# Mutating a minibinder against a phosphoglycerate mutase family protein

Target, a phosphoglycerate mutase family protein from Bacillota, possibly one domain of it: MIYLMRHGADPDNRFGGWSGNGLTETGRLELHWAKHKLSDKGITSIYSSDLKRAKETAEIVADSLSLDIIYLPQFREVNNGLLAGMEKSEAFEKYPGKYWRKLAWTETWPGGESPEQFFFRIKGSWCDFKKQVGKRNALLVAHGGVINVILCLENGIAYTNKQTHFQIKDAGIVELDV

Starting minibinder, 71 residues: SDDEEDEAKARKLTKNPSNIKFLRALLKVLRKWRRENPDASDADFDEFLAFYKDDIVARGLDYERAKKVLR

Folding the sequences together gives this model.
């Protein structure tokens, strides 16, 4: 059994992606309750994106479960390059009309990756991760975009950056029987 | 606004700025939980709020009074 967890809330007035921003106080408080959902799942290993908001989420959960964390940078959110952590108003001024949903499949963020590069990074990383975990009960702490790709793969749905098929809440948990 | 309402509720319980900041953050969590659980009973809400009881009491707040104000 693999559990996918989206990090807790981070600042909503800035772009995410490869942002260095951590959790808000509200995000930390939400995790007090959310971590209880994992206590009876028999989780024996914790993996996390190494972005600060995911790292902080994984630390709260790992402390609760008395487990170590293995960091996997290949599960970072989309690399949005120069827009990472930028205030949304500033980004709209500097890069008018540049939205994730408007990027062509092979078109990159300025200094970042394309939808194609993101998709194949997560697809390959997920394939390798399933092999690494084997039959163990594992937790992977990651991001909304990453979890959407994984769920598309597991449900046989063609991924596109034009639509989010699986929306997961901050601190939300998805259970996968893989 | 939700921020003004949250501050007003927090000030019913405390004048301590650190506790006001905590209670405002908690009110945002509770509001999100209610939105995600529209069919939840008062008992369901009380059970959810109980996850924060130790945090509330450790700050010197009366839990039963906080529960009434935060509903």
């Amino acid at each position: 059994m693999i559990y996918l967890m989206r990090h807790g809330a981070d600042p909503d007035n800035r772009f995410g992606g490869w942002s260095g921003n951590g959790l808000t106080e509200t995000g930390r408080l939400e995790l007090h309750w959310a971590k209880h959902k994992l206590s009876d799942k028999g989780i024996t290993s914790i993996y996390s994106s190494d972005l600060k908001r995911a790292k902080e989420t994984a630390e709260i959960v790992a402390d609760s479960l008395s487990l170590d964390i293995i960091y996997l940078p290949q599960f970072r959110e989309v690399n949005n390059g120069l827009l990472a952590g930028m205030e949304k108003s500033e980004a709209f001024e500097k890069y008018p009309g540049k939205y994730w949903r408007k990027l062509a499949w092979t078109e990159t963020w300025p200094g970042g990756e394309s939808p194609e590069q993101f998709f194949f990074r997560i697809k390959g990383s997920w394939c390798d991760f399933k092999k690494q975990v084997g039959k163990r009960n594992a937790l992977l702490v990651a991001h909304g975009g990453v979890i959407n790709v994984i769920l598309c793969l597991e449900n046989g749905i063609a991924y596109t950056n034009k639509q989010t098929h699986f929306q997961i809440k901050d601190a939300g948990i998805v259970e996968l029987d893989v | 606004s939700d921020d003004e309402e949250d501050e007003a509720k927090a000030r019913k319980l405390t004048k301590n700025p650190s506790n006001i900041k905590f209670l405002r953050a908690l009110l945002k969590v509770l509001r999100k939980w209610r939105r995600e659980n529209p069919d939840a009973s008062d008992a369901d809400f009380d059970e959810f709020l109980a996850f924060y009881k130790d945090d509330i009491v450790a700050r010197g707040l009366d839990y039963e009074r906080a529960k009434k104000v935060l509903r």

The site comprised the target's helical residues E25, T26, L29, E30, H32, W33 and H36, together with loop residues K169 and D170. All structures and all gains or losses in binding were computed, and none was checked by experiment.

## Step 1: V29->R

V29 sat in helix 2 of the starting binder, which could not be placed reliably on the target. Arginine gave a predicted loss. The variant had no dependable pose either, so contacts could not explain the result.

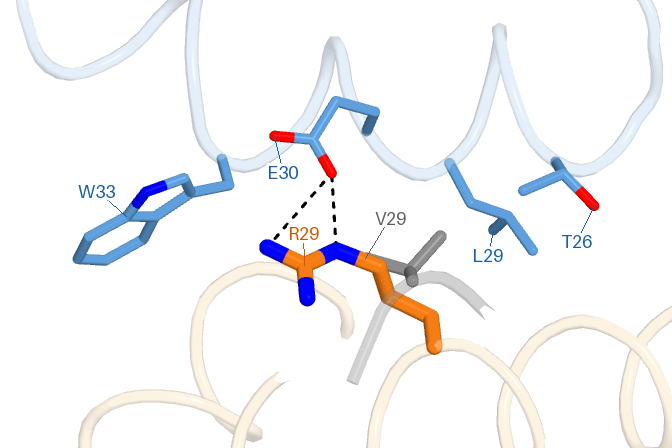
V29->R, with the old side chain gray, the new one orange, and target T26, L29, E30 and W33 blue. Each close-up shows one of several predicted models, with close polar atoms joined by dashes; only those that persist from model to model count as bonds in the text.

## Step 2: F22->I/D55->E

Neither F22 in binder helix 2 nor D55 in helix 3 had assignable contacts. Mutating both brought a predicted loss, and the starting design stayed. Placement remained uncertain, and the two effects could not be separated.

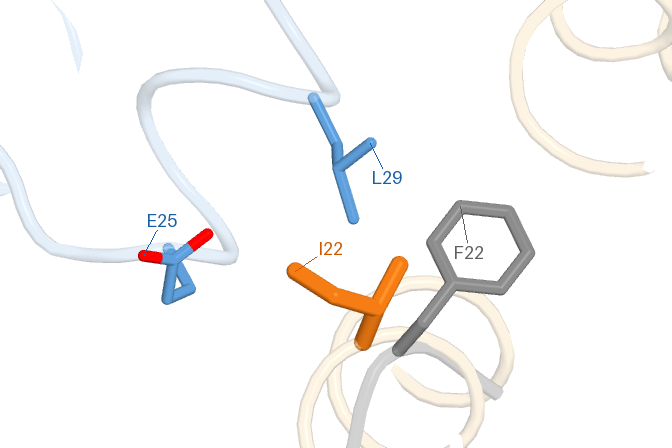
F22->I with target E25 and L29.

## Step 3: F48->M

The partners of F48, in binder helix 3, were likewise unknown. Methionine produced a predicted gain and was carried forward. A credible pose now emerged, with M48 lying against target W33. A flexible side chain may have fitted the indole better than a rigid phenyl ring.

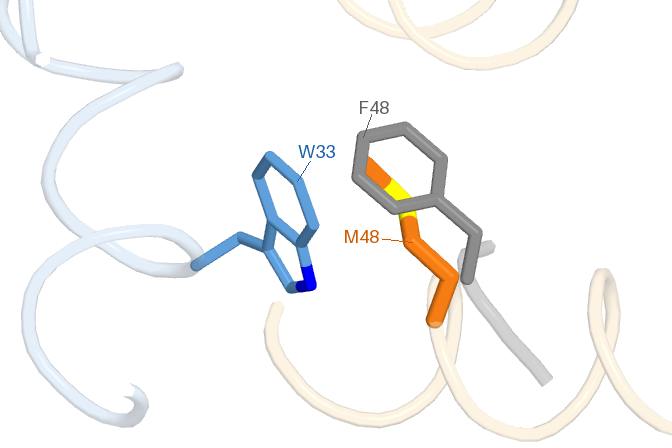
F48->M with target W33.

## Step 4: M48->Y

Tyrosine replaced the methionine that touched target W33. The predicted loss against the best design so far was large, and the pose became unreliable again. With both phenylalanine and tyrosine behind methionine, the position seemed poorly suited to an aromatic ring.

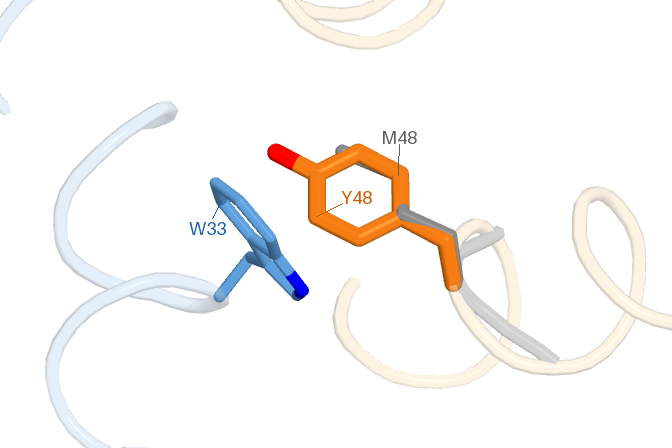
M48->Y laid onto the earlier design's pose, with target W33.

## Step 5: L26->A/D55->E

Binder L26, in helix 2, grazed target L29, while D55 hydrogen-bonded to target H32. Together the mutations caused a large predicted loss, leaving no trustworthy pose. Alanine may have weakened hydrophobic packing, or the longer acid may have fitted badly, but neither was tested alone.

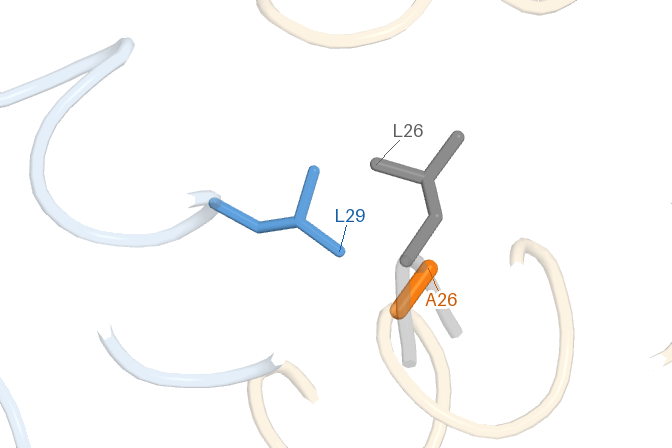
L26->A with target L29.

## Step 6: A25->Y

The small A25 of binder helix 2 rested against target E25. Tyrosine led to a large predicted loss. The binder could no longer be positioned with confidence, perhaps because the ring was too bulky for such a close approach.

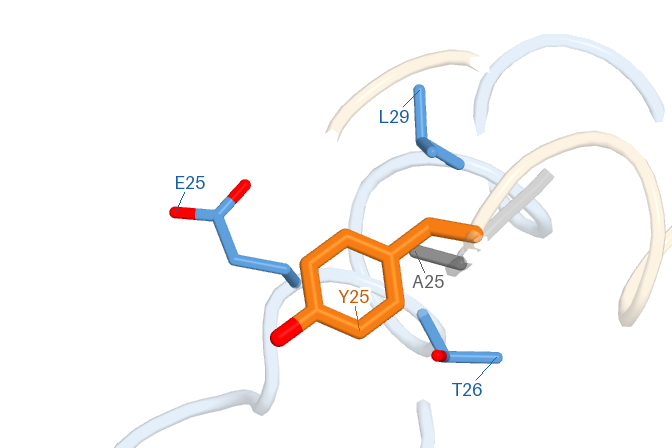
A25->Y with target E25, T26 and L29.

## Step 7: D55->L

Leucine replaced the binder aspartate that hydrogen-bonded to target H32. A large predicted gain followed, and L55 joined M48 in the best design so far. Leucine packed against H32, which also acquired a hydrogen bond from the backbone of binder F51. The histidine thus kept a polar partner and gained nonpolar cover, probably without the cost of partly burying a carboxylate.

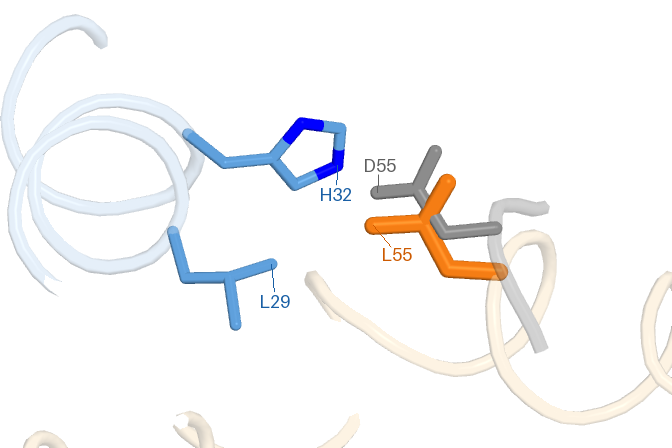
D55->L with target L29 and H32.

## Step 8: E36->D

Binder E36, in helix 2, lay against target K169 and formed a salt bridge with it, close to the like charge of target E30. Predicted binding was essentially unchanged with aspartate, so E36 stayed. D36 kept the salt bridge but lost both the packing and the proximity to E30, effects that may have cancelled.

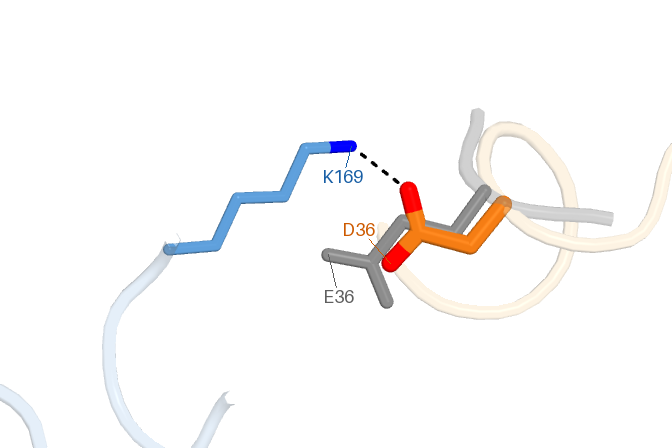
E36->D with target K169.

## Step 9: F51->P

In binder helix 3, F51 touched target W33 and H36, and its backbone hydrogen-bonded to H32. Proline came out as a large predicted loss. The hydrogen bond and H36 contact survived, but the W33 contact did not. That missing packing, along with proline's tendency to distort helices, was the likely cause.

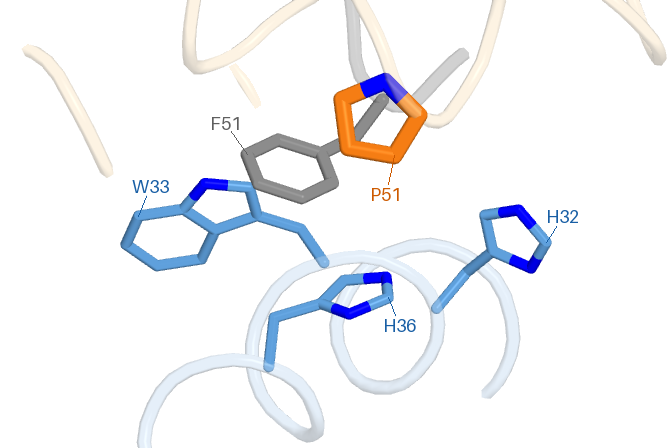
F51->P with target H32, W33 and H36.

## Step 10: F51->L

The same phenylalanine, spanning target W33 and H36, was changed to leucine. The result was a predicted loss, and F51 was retained. Leucine kept all three partners. Elsewhere, binder Y52 gained a hydrogen bond to the target W33 backbone, and binder K32 lost one to the target D170 backbone. A broad ring probably covered the two aromatic target residues better than leucine or proline could.

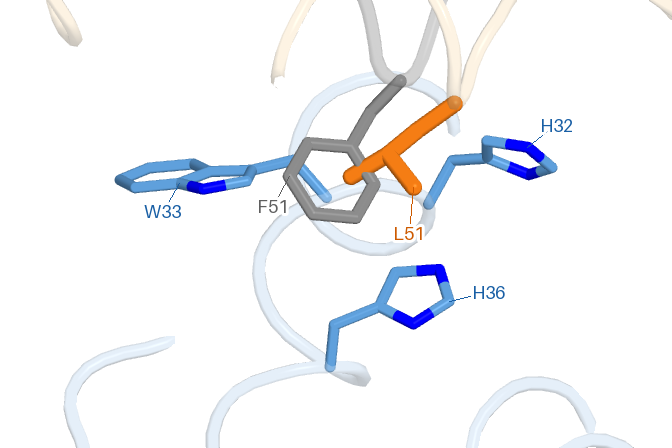
F51->L with target H32, W33 and H36.

## Step 11: A25->V/W33->F

In binder helix 2, A25 touched target E25, and the binder's own W33 touched the target's W33. The pair yielded a predicted gain, and both mutations were kept.

V25 reached target E25, T26 and L29, while F33 maintained the contact with target W33. Binder K21 gained a salt bridge to target E25, L26 settled against target L29, and D54 hydrogen-bonded to target H32. Binder K32 lost its bond to the target D170 backbone, and E36 its salt bridge to target K169. Valine plausibly filled space that alanine left empty and tyrosine overfilled, although the gain could not be assigned to either mutation.

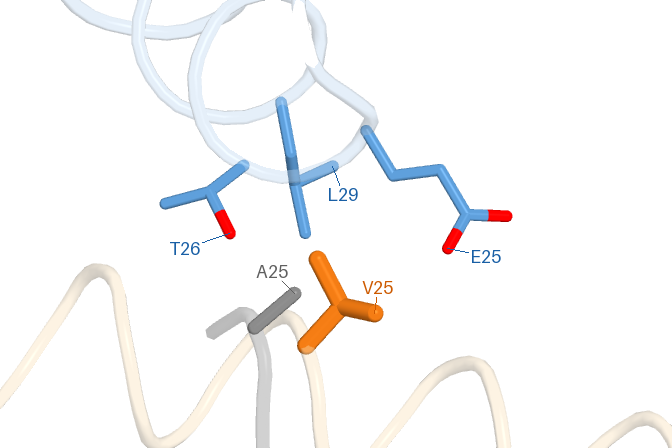
A25->V with target E25, T26 and L29.

## Step 12: Y52->E

Y52, in binder helix 3, nestled among target L29, H32 and W33 and hydrogen-bonded to the L29 backbone. With glutamate the predicted loss was large, and no reliable pose remained. A charge was probably a poor substitute for a ring in this largely nonpolar patch.

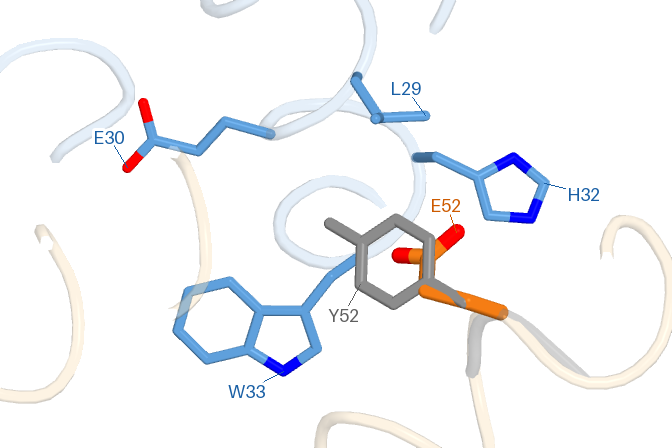
Y52->E laid onto the earlier design's pose, with target L29, E30, H32 and W33.

## Step 13: K32->Y

Binder K32, in helix 2, lay along target E30 and formed a salt bridge with it. Tyrosine brought a large predicted loss and an uncertain placement. Removing the positive charge likely left this acidic part of the target without a suitable partner.

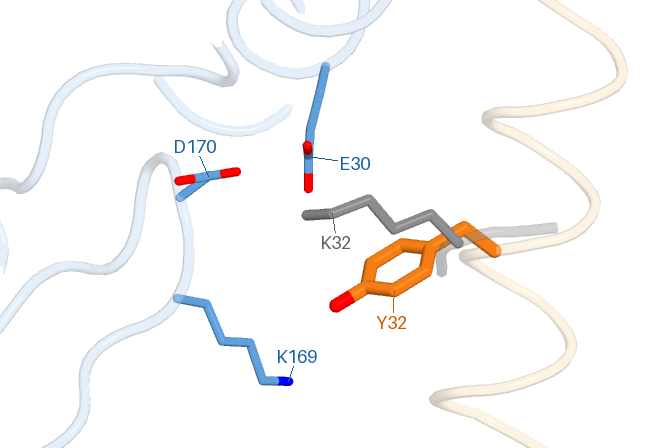
K32->Y with target E30, K169 and D170.

## Step 14: E36->R/Y52->F

Binder E36 sat near target E30, touched K169 and bonded to that lysine through its own backbone. Binder Y52 contacted target L29, H32 and W33, with a hydrogen bond to the L29 backbone. The double mutation gave a large predicted loss.

R36 formed a salt bridge with target E30 and a hydrogen bond to the D170 backbone, but lay against the positive K169. Binder K32 gained a salt bridge to target D170. F52 kept its packing and lost the hydrogen bond. Repulsion from K169, the missing hydroxyl or both may have outweighed the new contacts.

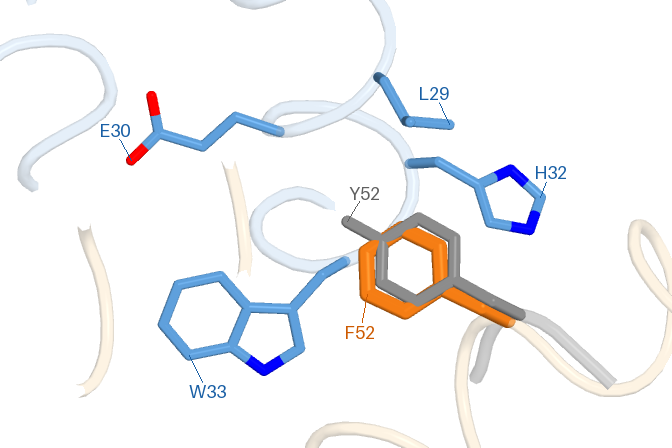
Y52->F with target L29, E30, H32 and W33.

## Step 15: Y52->S

Serine replaced the tyrosine held among target L29, H32 and W33. A large loss was predicted, and the complex could not be modelled confidently. Serine offered a hydroxyl, but presumably lacked both the reach to the target backbone and the surface for packing.

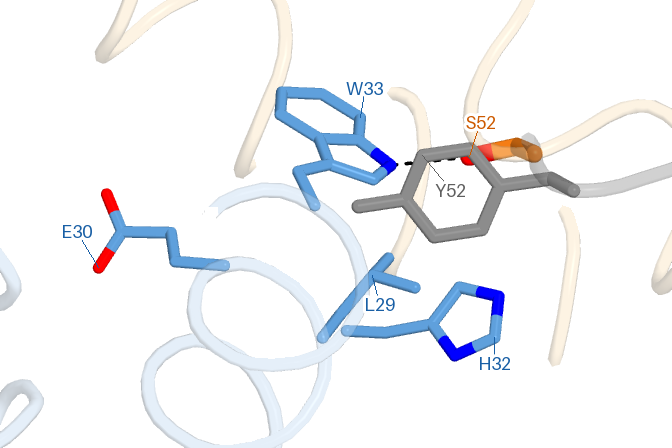
Y52->S laid onto the earlier design's pose, with target L29, E30, H32 and W33.

## Step 16: V29->T

Binder V29 touched target T26, L29 and E30. The similarly shaped threonine produced a predicted loss, so valine stayed. Both T29 and binder V25 lost contact with target T26, although binder K32 gained a salt bridge to target D170. Taken with the earlier arginine, this suggested a preference for a compact nonpolar side chain.

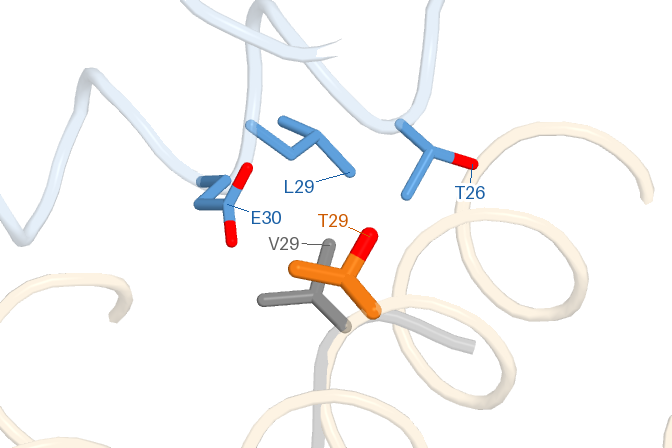
V29->T with target T26, L29 and E30.

## Step 17: E36->D

In the best design so far, E36 lay near target E30 and met K169 through packing and a backbone hydrogen bond, without a salt bridge. Aspartate gave a predicted gain and was kept.

D36 remained near E30 and against K169, trading the backbone bond for a salt bridge. Binder K32 regained its hydrogen bond to the target D170 backbone. Both interactions had already been present before step 8, which may explain why the same mutation made no clear difference then.

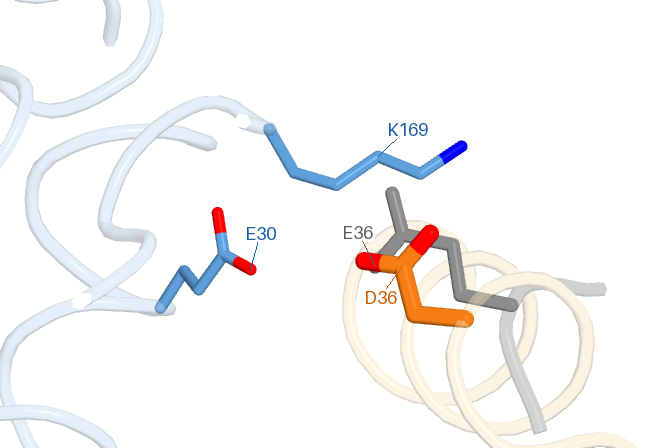
E36->D with target E30 and K169.

## The final design

The best design overall carried A25->V/W33->F/E36->D/F48->M/D55->L. It showed a large predicted gain over the start and a confidently modelled interface.

Final sequence: SDDEEDEAKARKLTKNPSNIKFLRVLLKVLRKFRRDNPDASDADFDEMLAFYKDLIVARGLDYERAKKVLR

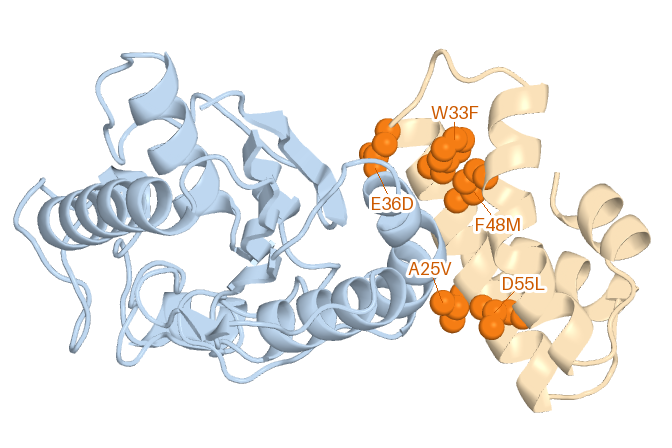
The final complex, with the target pale blue, the binder pale orange and side chains that differ from the start as orange spheres.

## What this target wants from a binder

The predictions favored two binder helices laying a mostly hydrophobic surface over target L29, H32, W33 and H36. On helix 3, that meant flexible methionine at 48, an aromatic ring at 51, leucine at 55, and tyrosine at 52 for both packing and a hydrogen bond to the target backbone. On helix 2, it meant valine at 29 and, tested only together, valine at 25 and phenylalanine at 33, with F22 and L26 also covering target L29.

Around this patch, the favored design paired binder K21 with target E25, K32 with E30 and the D170 backbone, D36 with K169, and D54 with H32. Binder K21 and D54 were never varied.

The predictions disfavored aromatic rings at binder position 48, tyrosine at 25 or 32, polar or charged residues at 29, proline or leucine at 51, and small or acidic replacements at 52. Extra salt bridges did not guarantee a predicted gain, and a neutral mutation could become useful once its surroundings had changed.